Side-chain replacements in a minibinder against Staphylococcus simulans ComGF

The site on ComGF, a competence type IV pilus minor pilin from Staphylococcus simulans, posed a mixed chemical problem. An exposed strand offered backbone groups for hydrogen bonding, while tyrosines and aliphatic side chains lay among charged residues on the surrounding strands and helix. A binder had to fit against the nonpolar patches without leaving the polar groups buried and unpaired.

The target sequence, which may be one domain of the protein: PLFKSVKTVNKHMDDASLCHYEFFAQDISREIKHIPIDKINVSNRRITLQEDSKQTAYIFSNRKIYKNINSRGNITLIQDISDFKVTKIDDKYLKVEMTLIENEEKYYKVLYL

The starting minibinder, 85 residues long: SLAAARAITDRVAAVLIDAGRTNFSLFVTVDDGGQLHVSASADDPDRDFDLDPDSPDFARLAAEIVRRNPDLVVLPDGRVRRRRQ

The predicted pose of the binder on its target:
Amino acid sequence: PLFKSVKTVNKHMDDASLCHYEFFAQDISREIKHIPIDKINVSNRRITLQEDSKQTAYIFSNRKIYKNINSRGNITLIQDISDFKVTKIDDKYLKVEMTLIENEEKYYKVLYL
Amino acid sequence: SLAAARAITDRVAAVLIDAGRTNFSLFVTVDDGGQLHVSASADDPDRDFDLDPDSPDFARLAAEIVRRNPDLVVLPDGRVRRRRQ
């Protein structure tokens, strides 16, 4: 716990919702860390990472983000998402925008990878 | 508004990206007066995040944010907002 993020937590979201976002953000950050940008395919609903024989996909559908590996084991990482948009910028990095819903409130979060 | 949230996060992100930072998130909250605050967090658990007051690069990055965005201020806790009139 000593290396947990010391960044300001959004005071209007409960801890469980923030933990789910942090898990998603850290999961994709770990998976993408060593993948060249030209092996990353993006659309407005899908991020696909290709590493040799392993293909990892993050898929937005039904207000949730699922993860699979080689099209197997769709695991829900986070839910209650009203909007999801991915942009590959300058063939250098990804901008991942998300709108989370909690208690009828919307929370804007953006991840740079 | 979403547009306002996107605009302020884009400006903060530009400084962080130009400084070579990757794998970070920006968050927007609204205070009681309707003012947007941008918070930042590192998404790589093996790395310190420079827009953290305890980071050795905090003062430098905070100054660069303000230099490139004179209408913004960086608070002592690392949050970024527009300068009050």

All structures and binding effects here were model predictions, and experiments might show something different.

In the starting design, the binder's first strand paired with the target's exposed strand. Binder Asn23 and Phe24 made backbone hydrogen bonds with target Tyr112, and binder Leu26 did so with target Val110. The binder's first helix lay across target Tyr108, Val110, Tyr112 and Tyr93, and a binder loop carrying Asp43 and Asp44 met the target helix. Each replacement was made on the best design so far and compared with it.

Versus the starting design, the D10Y variant was predicted to be by far the weaker binder. Binder Asp10, in the first helix, had formed a salt bridge with target Lys95. With tyrosine there, the binder could no longer be placed reliably on the target. A bulky ring probably fitted poorly where a compact polar group had met the lysine, and Asp10 was kept.

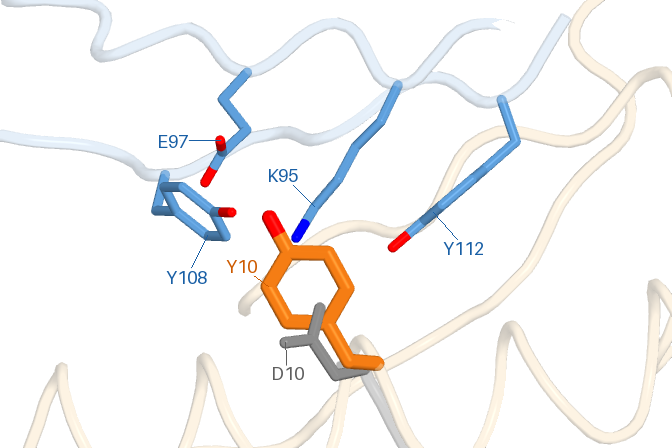
D10Y is laid onto the earlier design's pose, with the old side chain in gray, the new one in orange, and target Lys95, Glu97, Tyr108 and Tyr112 in blue. Here and below, any dashes link polar atoms that lie close in one sampled model; some don't hold up in repeat predictions, and the text doesn't count them.

With S39Y in place, the binder was predicted to underperform the starting design. Binder Ser39, in the second strand, had no consistent contact with the target, yet the tyrosine variant had no well-defined binding arrangement. Lost contacts could not explain this, although the larger side chain may have crowded the target or disturbed the binder's own fold. Serine stayed.

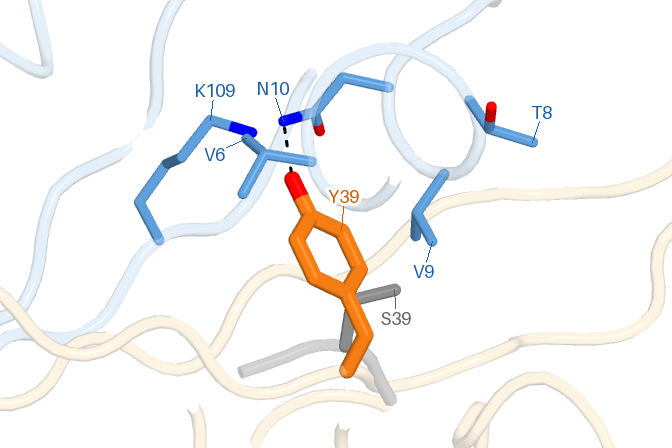
S39Y is shown with target Val6, Thr8, Val9, Asn10 and Lys109.

The binder with T22R was a far stronger predicted hit than the starting design. Binder Thr22, in the loop leading into the first strand, had only grazed target Tyr112, whereas arginine lay against target Tyr93 and Leu113. Arginine has a long hydrocarbon stem and a flat charged tip, and it probably reached a surface for which threonine was too short. The gain came even though binder Thr9 and Leu26 lost their packing against target Val110. T22R was carried forward.

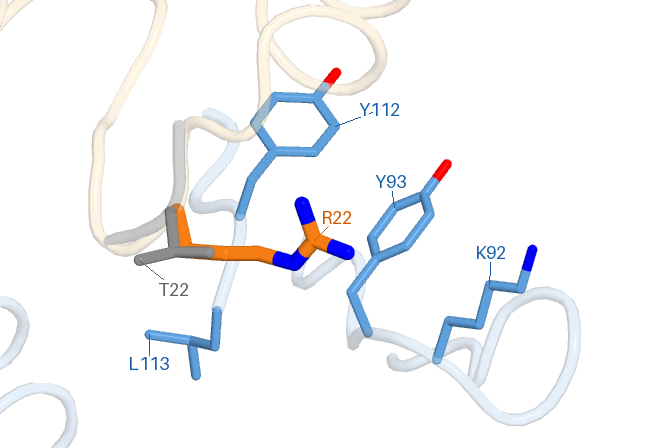
T22R is shown with target Lys92, Tyr93, Tyr112 and Leu113.

Given I17R, the variant was expected to fall short of the best design so far in binding the target. Binder Ile17, in the first helix, had rested against target Tyr93 and Tyr112, and arginine kept only the Tyr93 contact. Binder Arg22 also lost Tyr93 and Leu113, although binder Thr9 and Leu26 regained target Val110. The arginines may have repelled each other or competed for the same tyrosine, a conflict that a compact nonpolar residue would avoid. Ile17 was retained.

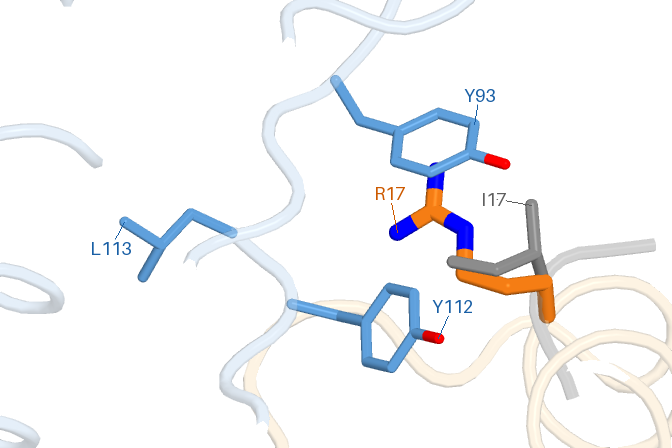
I17R is shown with target Tyr93, Tyr112 and Leu113.

The predicted outcome of N23M was a more stable complex with the target. Binder Asn23, at the start of the first strand, had touched target Ser29 and made a backbone hydrogen bond with target Tyr112. Methionine preserved these and also reached target Ile32, Lys33 and Leu113, while binder Thr9 regained target Val110. Its flexible, nonpolar side chain probably suited this patch of aliphatic groups, including the lysine's stem, better than a short amide did. N23M joined T22R in the best design so far.

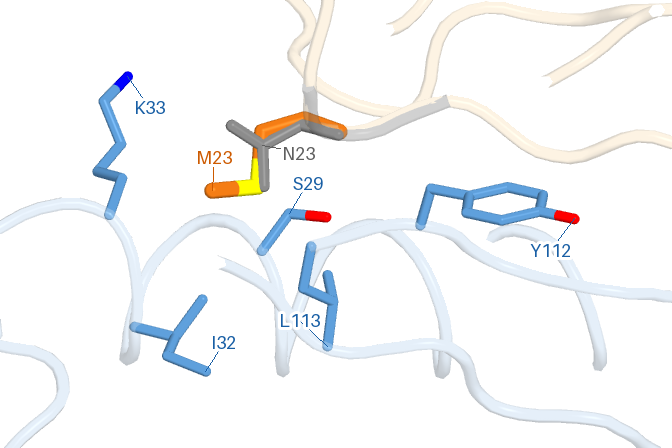
N23M is shown with target Ser29, Ile32, Lys33, Tyr112 and Leu113.

Versus the best design so far, the F24P variant was computed to be a much weaker binder. Binder Phe24, in the first strand, had engaged target Tyr112 through both packing and backbone hydrogen bonding, and the proline variant gave no trustworthy model of the complex. Proline lacks a backbone amide hydrogen and restricts the chain's shape, so it probably disrupted the strand pairing. The aromatic ring was lost at the same time, and the effects could not be separated. Phe24 stayed.

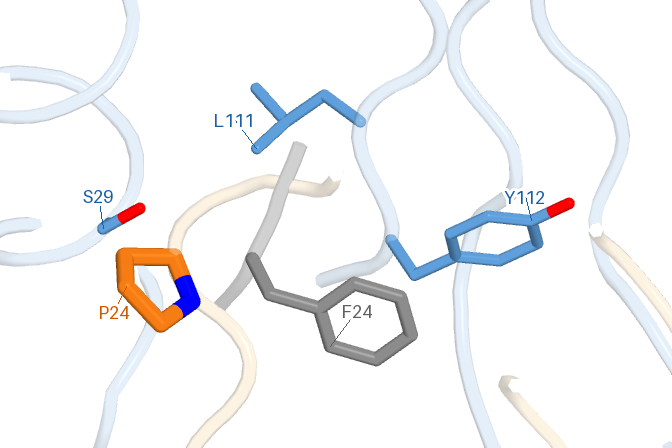
F24P is shown with target Ser29, Leu111 and Tyr112.

With D43T in place, the binder was predicted to outperform the best design so far. Binder Asp43, in a loop, had sat against target Ala25 and Leu111. Threonine held those contacts and added a hydrogen bond to target Ser29. Its methyl and hydroxyl groups probably matched this partly nonpolar surface better than a carboxylate, which is costly to strip of water. Along the binder strand, Ser25 gained a hydrogen bond to the backbone of target Val110, and Leu26 shifted its packing from target Tyr112 to Val110. D43T was carried forward with T22R/N23M.

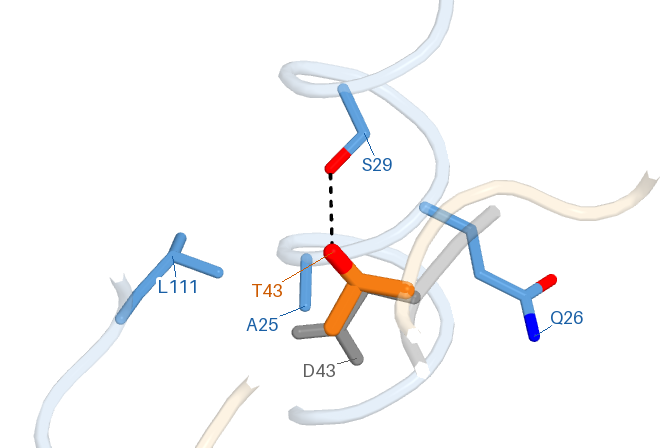
D43T is shown with target Ala25, Gln26, Ser29 and Leu111.

The binder with F27S was predicted to be a hit comparable to the best design so far. Binder Phe27, in the first strand, had leaned on target Lys109, and serine both touched that lysine and hydrogen bonded to it. Elsewhere, binder Arg6 lost its packing against target Tyr108, and binder Ser25 lost its bond to the backbone of target Val110. The gains and losses may have cancelled, and the replacement was not adopted.

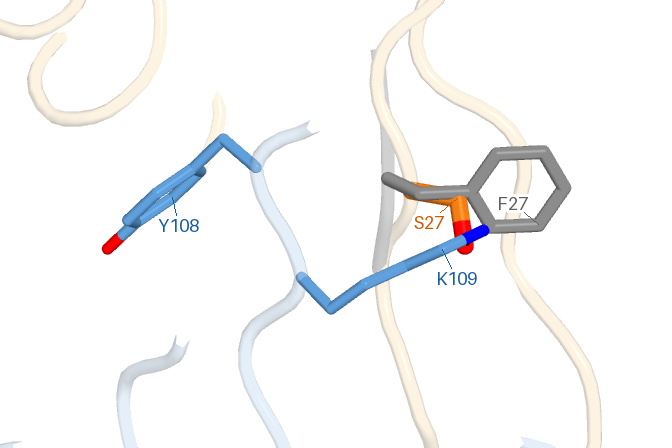
F27S is shown with target Tyr108 and Lys109.

Given R22E, the variant was expected to bind less well than the best design so far. Binder Arg22 had reached from its loop to target Tyr93 and Leu113, but glutamate made no lasting contact with the target. Like the original threonine, it failed to cover that patch. This suggested that arginine's reach and packing mattered, possibly with help from its positive charge. Arg22 was retained.

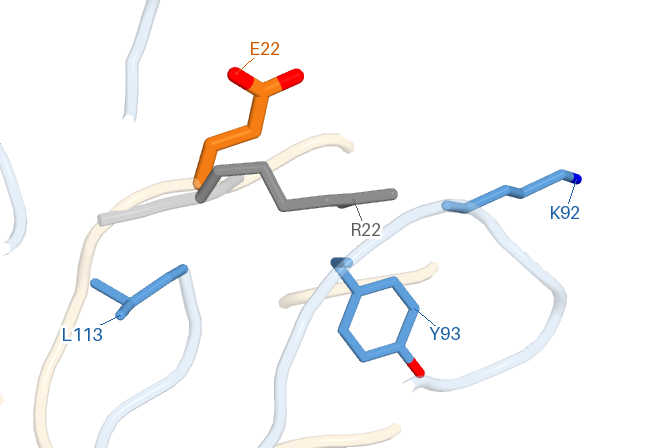
R22E is shown with target Lys92, Tyr93 and Leu113.

S41R left the predicted stability of the complex about unchanged. Binder Ser41, in the second strand, had no regular partner on the target, while arginine lay against target Glu22 and formed a salt bridge with it. The attraction may only have repaid the cost of ordering a flexible side chain and drawing the charges out of water. Ser41 was kept.

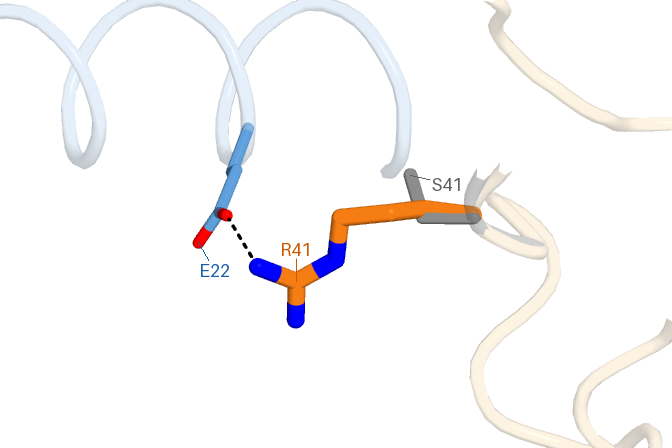
S41R is shown with target Glu22.

Versus the best design so far, the D10E variant was predicted to be about as good a binder. Glutamate preserved the salt bridge that binder Asp10 had made from the first helix to target Lys95. Both partners were flexible, which probably let them absorb the extra methylene group. The replacement was not carried forward.

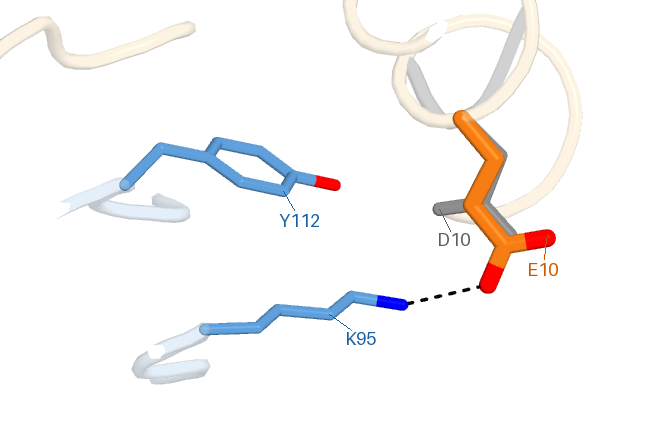
D10E is shown with target Lys95 and Tyr112.

With L51F in place, the binder roughly matched the best design so far in predicted binding. Binder Leu51 sat in a loop away from the interface, and neither it nor phenylalanine made a persistent contact with the target. The larger nonpolar group apparently had nothing on the target to engage, and Leu51 stayed.

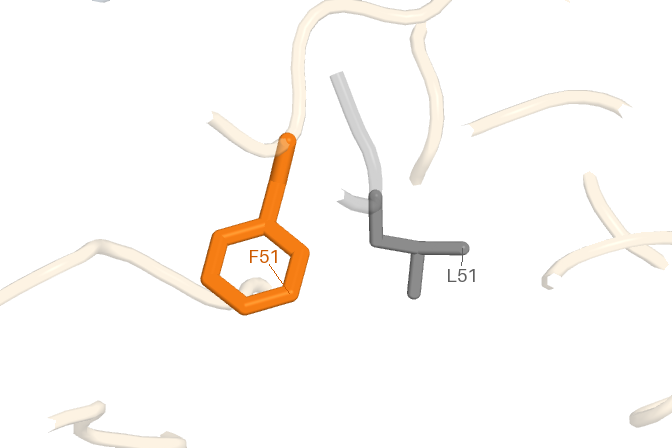
L51F is shown with no target residue close enough to be drawn.

The binder with F27W was modelled as a hit on a par with the best design so far. Tryptophan rested against target Lys109, as binder Phe27 had. Serine, phenylalanine and tryptophan had now fared alike at this strand position, which suggested that side-chain size and aromatic character mattered little there. Phe27 remained.

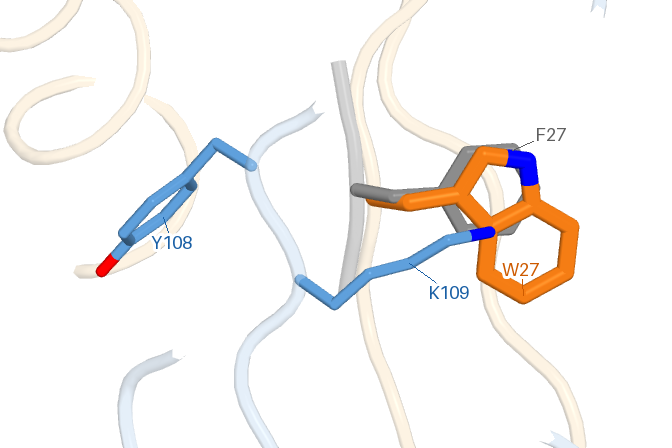
F27W is shown with target Tyr108 and Lys109.

Given D10N, the variant was expected to roughly equal the best design so far in binding the target. The salt bridge from binder Asp10 to target Lys95 became a hydrogen bond from a neutral amide. Taken with the glutamate and tyrosine designs, this implied that a modestly sized polar partner for the lysine was enough, with or without a negative charge. Asp10 was kept.

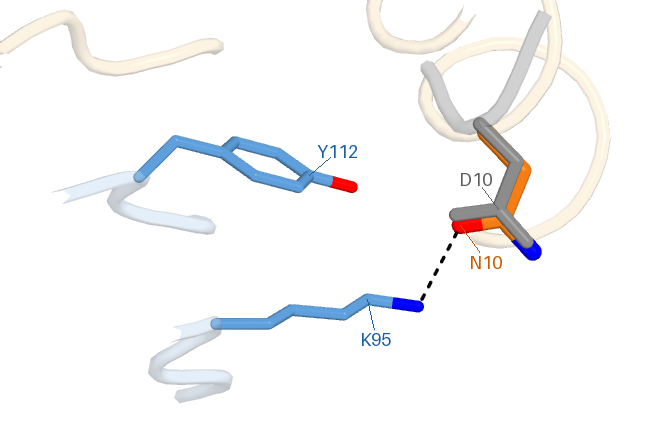
D10N is shown with target Lys95 and Tyr112.

The predicted outcome of L26Q was a greatly destabilized complex. Binder Leu26, in the first strand, had packed against target Val110 and shared backbone hydrogen bonding with it. With glutamine, the binder's position on the target became uncertain. Glutamine can make the same backbone bonds, so the likelier cause was a polar amide in a place suited to nonpolar packing, whether at the interface or within the binder. Leu26 was retained.

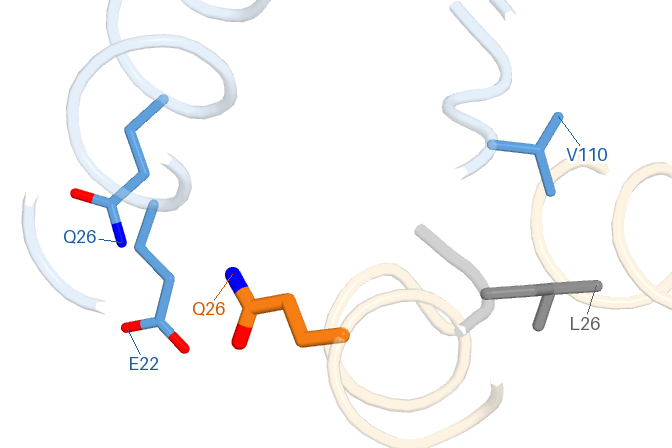
L26Q is laid onto the earlier design's pose, with target Glu22, Gln26 and Val110.

Versus the best design so far, the T9F variant was predicted to be the weaker binder. Binder Thr9, in the first helix, by now lay against target Tyr108, and phenylalanine touched both Tyr108 and Val110. Binder Arg6 gained a hydrogen bond to target Tyr108, but binder Ala5 lost contact with that residue. Binder Ile17 came away from target Tyr112, and binder Leu26 moved its packing from target Val110 to Tyr112. The ring may have acted as a wedge, making its own contacts at the expense of its neighbors. Thr9 stayed.

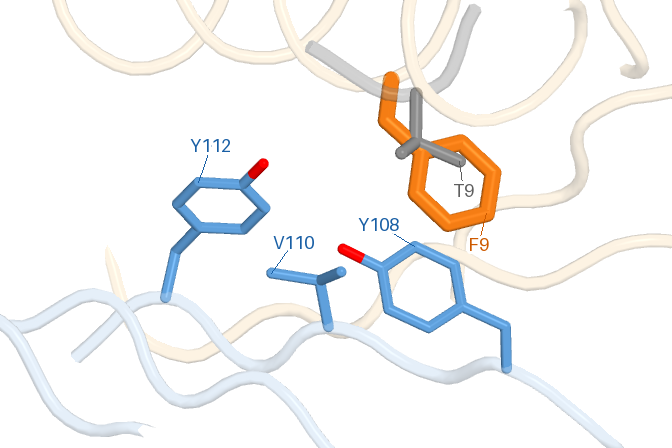
T9F is shown with target Tyr108, Val110 and Tyr112.

The best design overall was T22R/N23M/D43T, which was predicted to bind far better than the starting design and had a confidently modelled interface.

Its sequence: SLAAARAITDRVAAVLIDAGRRMFSLFVTVDDGGQLHVSASATDPDRDFDLDPDSPDFARLAAEIVRRNPDLVVLPDGRVRRRRQ

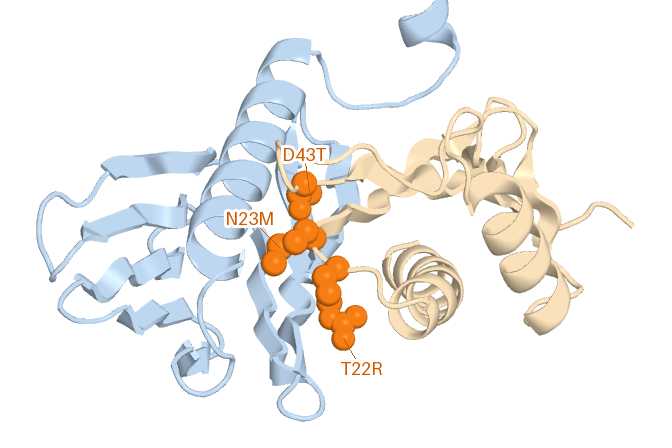
The whole final complex is shown with the target in pale blue, the binder in pale orange and the side chains of T22R/N23M/D43T as orange spheres.

The predictions favored a binder strand paired with target Val110 and Tyr112, with nonpolar side chains such as Phe24 and Leu26 along it. Around that strand, they favored arginine at binder position 22 to reach target Tyr93 and Leu113, a flexible nonpolar residue at 23 to meet target Ile32, Lys33 and Leu113, and a small neutral residue at 43 able to hydrogen bond with target Ser29. In the binder helix, they favored a small side chain at 9, a compact nonpolar one at 17, and aspartate, glutamate or asparagine at 10 opposite target Lys95. The final interface also included packing of binder Leu2 and Ala5 against target Tyr108, and salt bridges from binder Arg6 to target Glu97 and from binder Asp44 and Asp46 to target Lys33, although no replacement tested those positions.

The predictions argued against proline at binder position 24, a polar amide at 26, arginine at 17 alongside Arg22, glutamate at 22, and aromatic bulk at 9, 10 or 39. Binder positions 27, 41 and 51 tolerated the replacements tried without any clear predicted benefit, even where a new hydrogen bond or salt bridge appeared.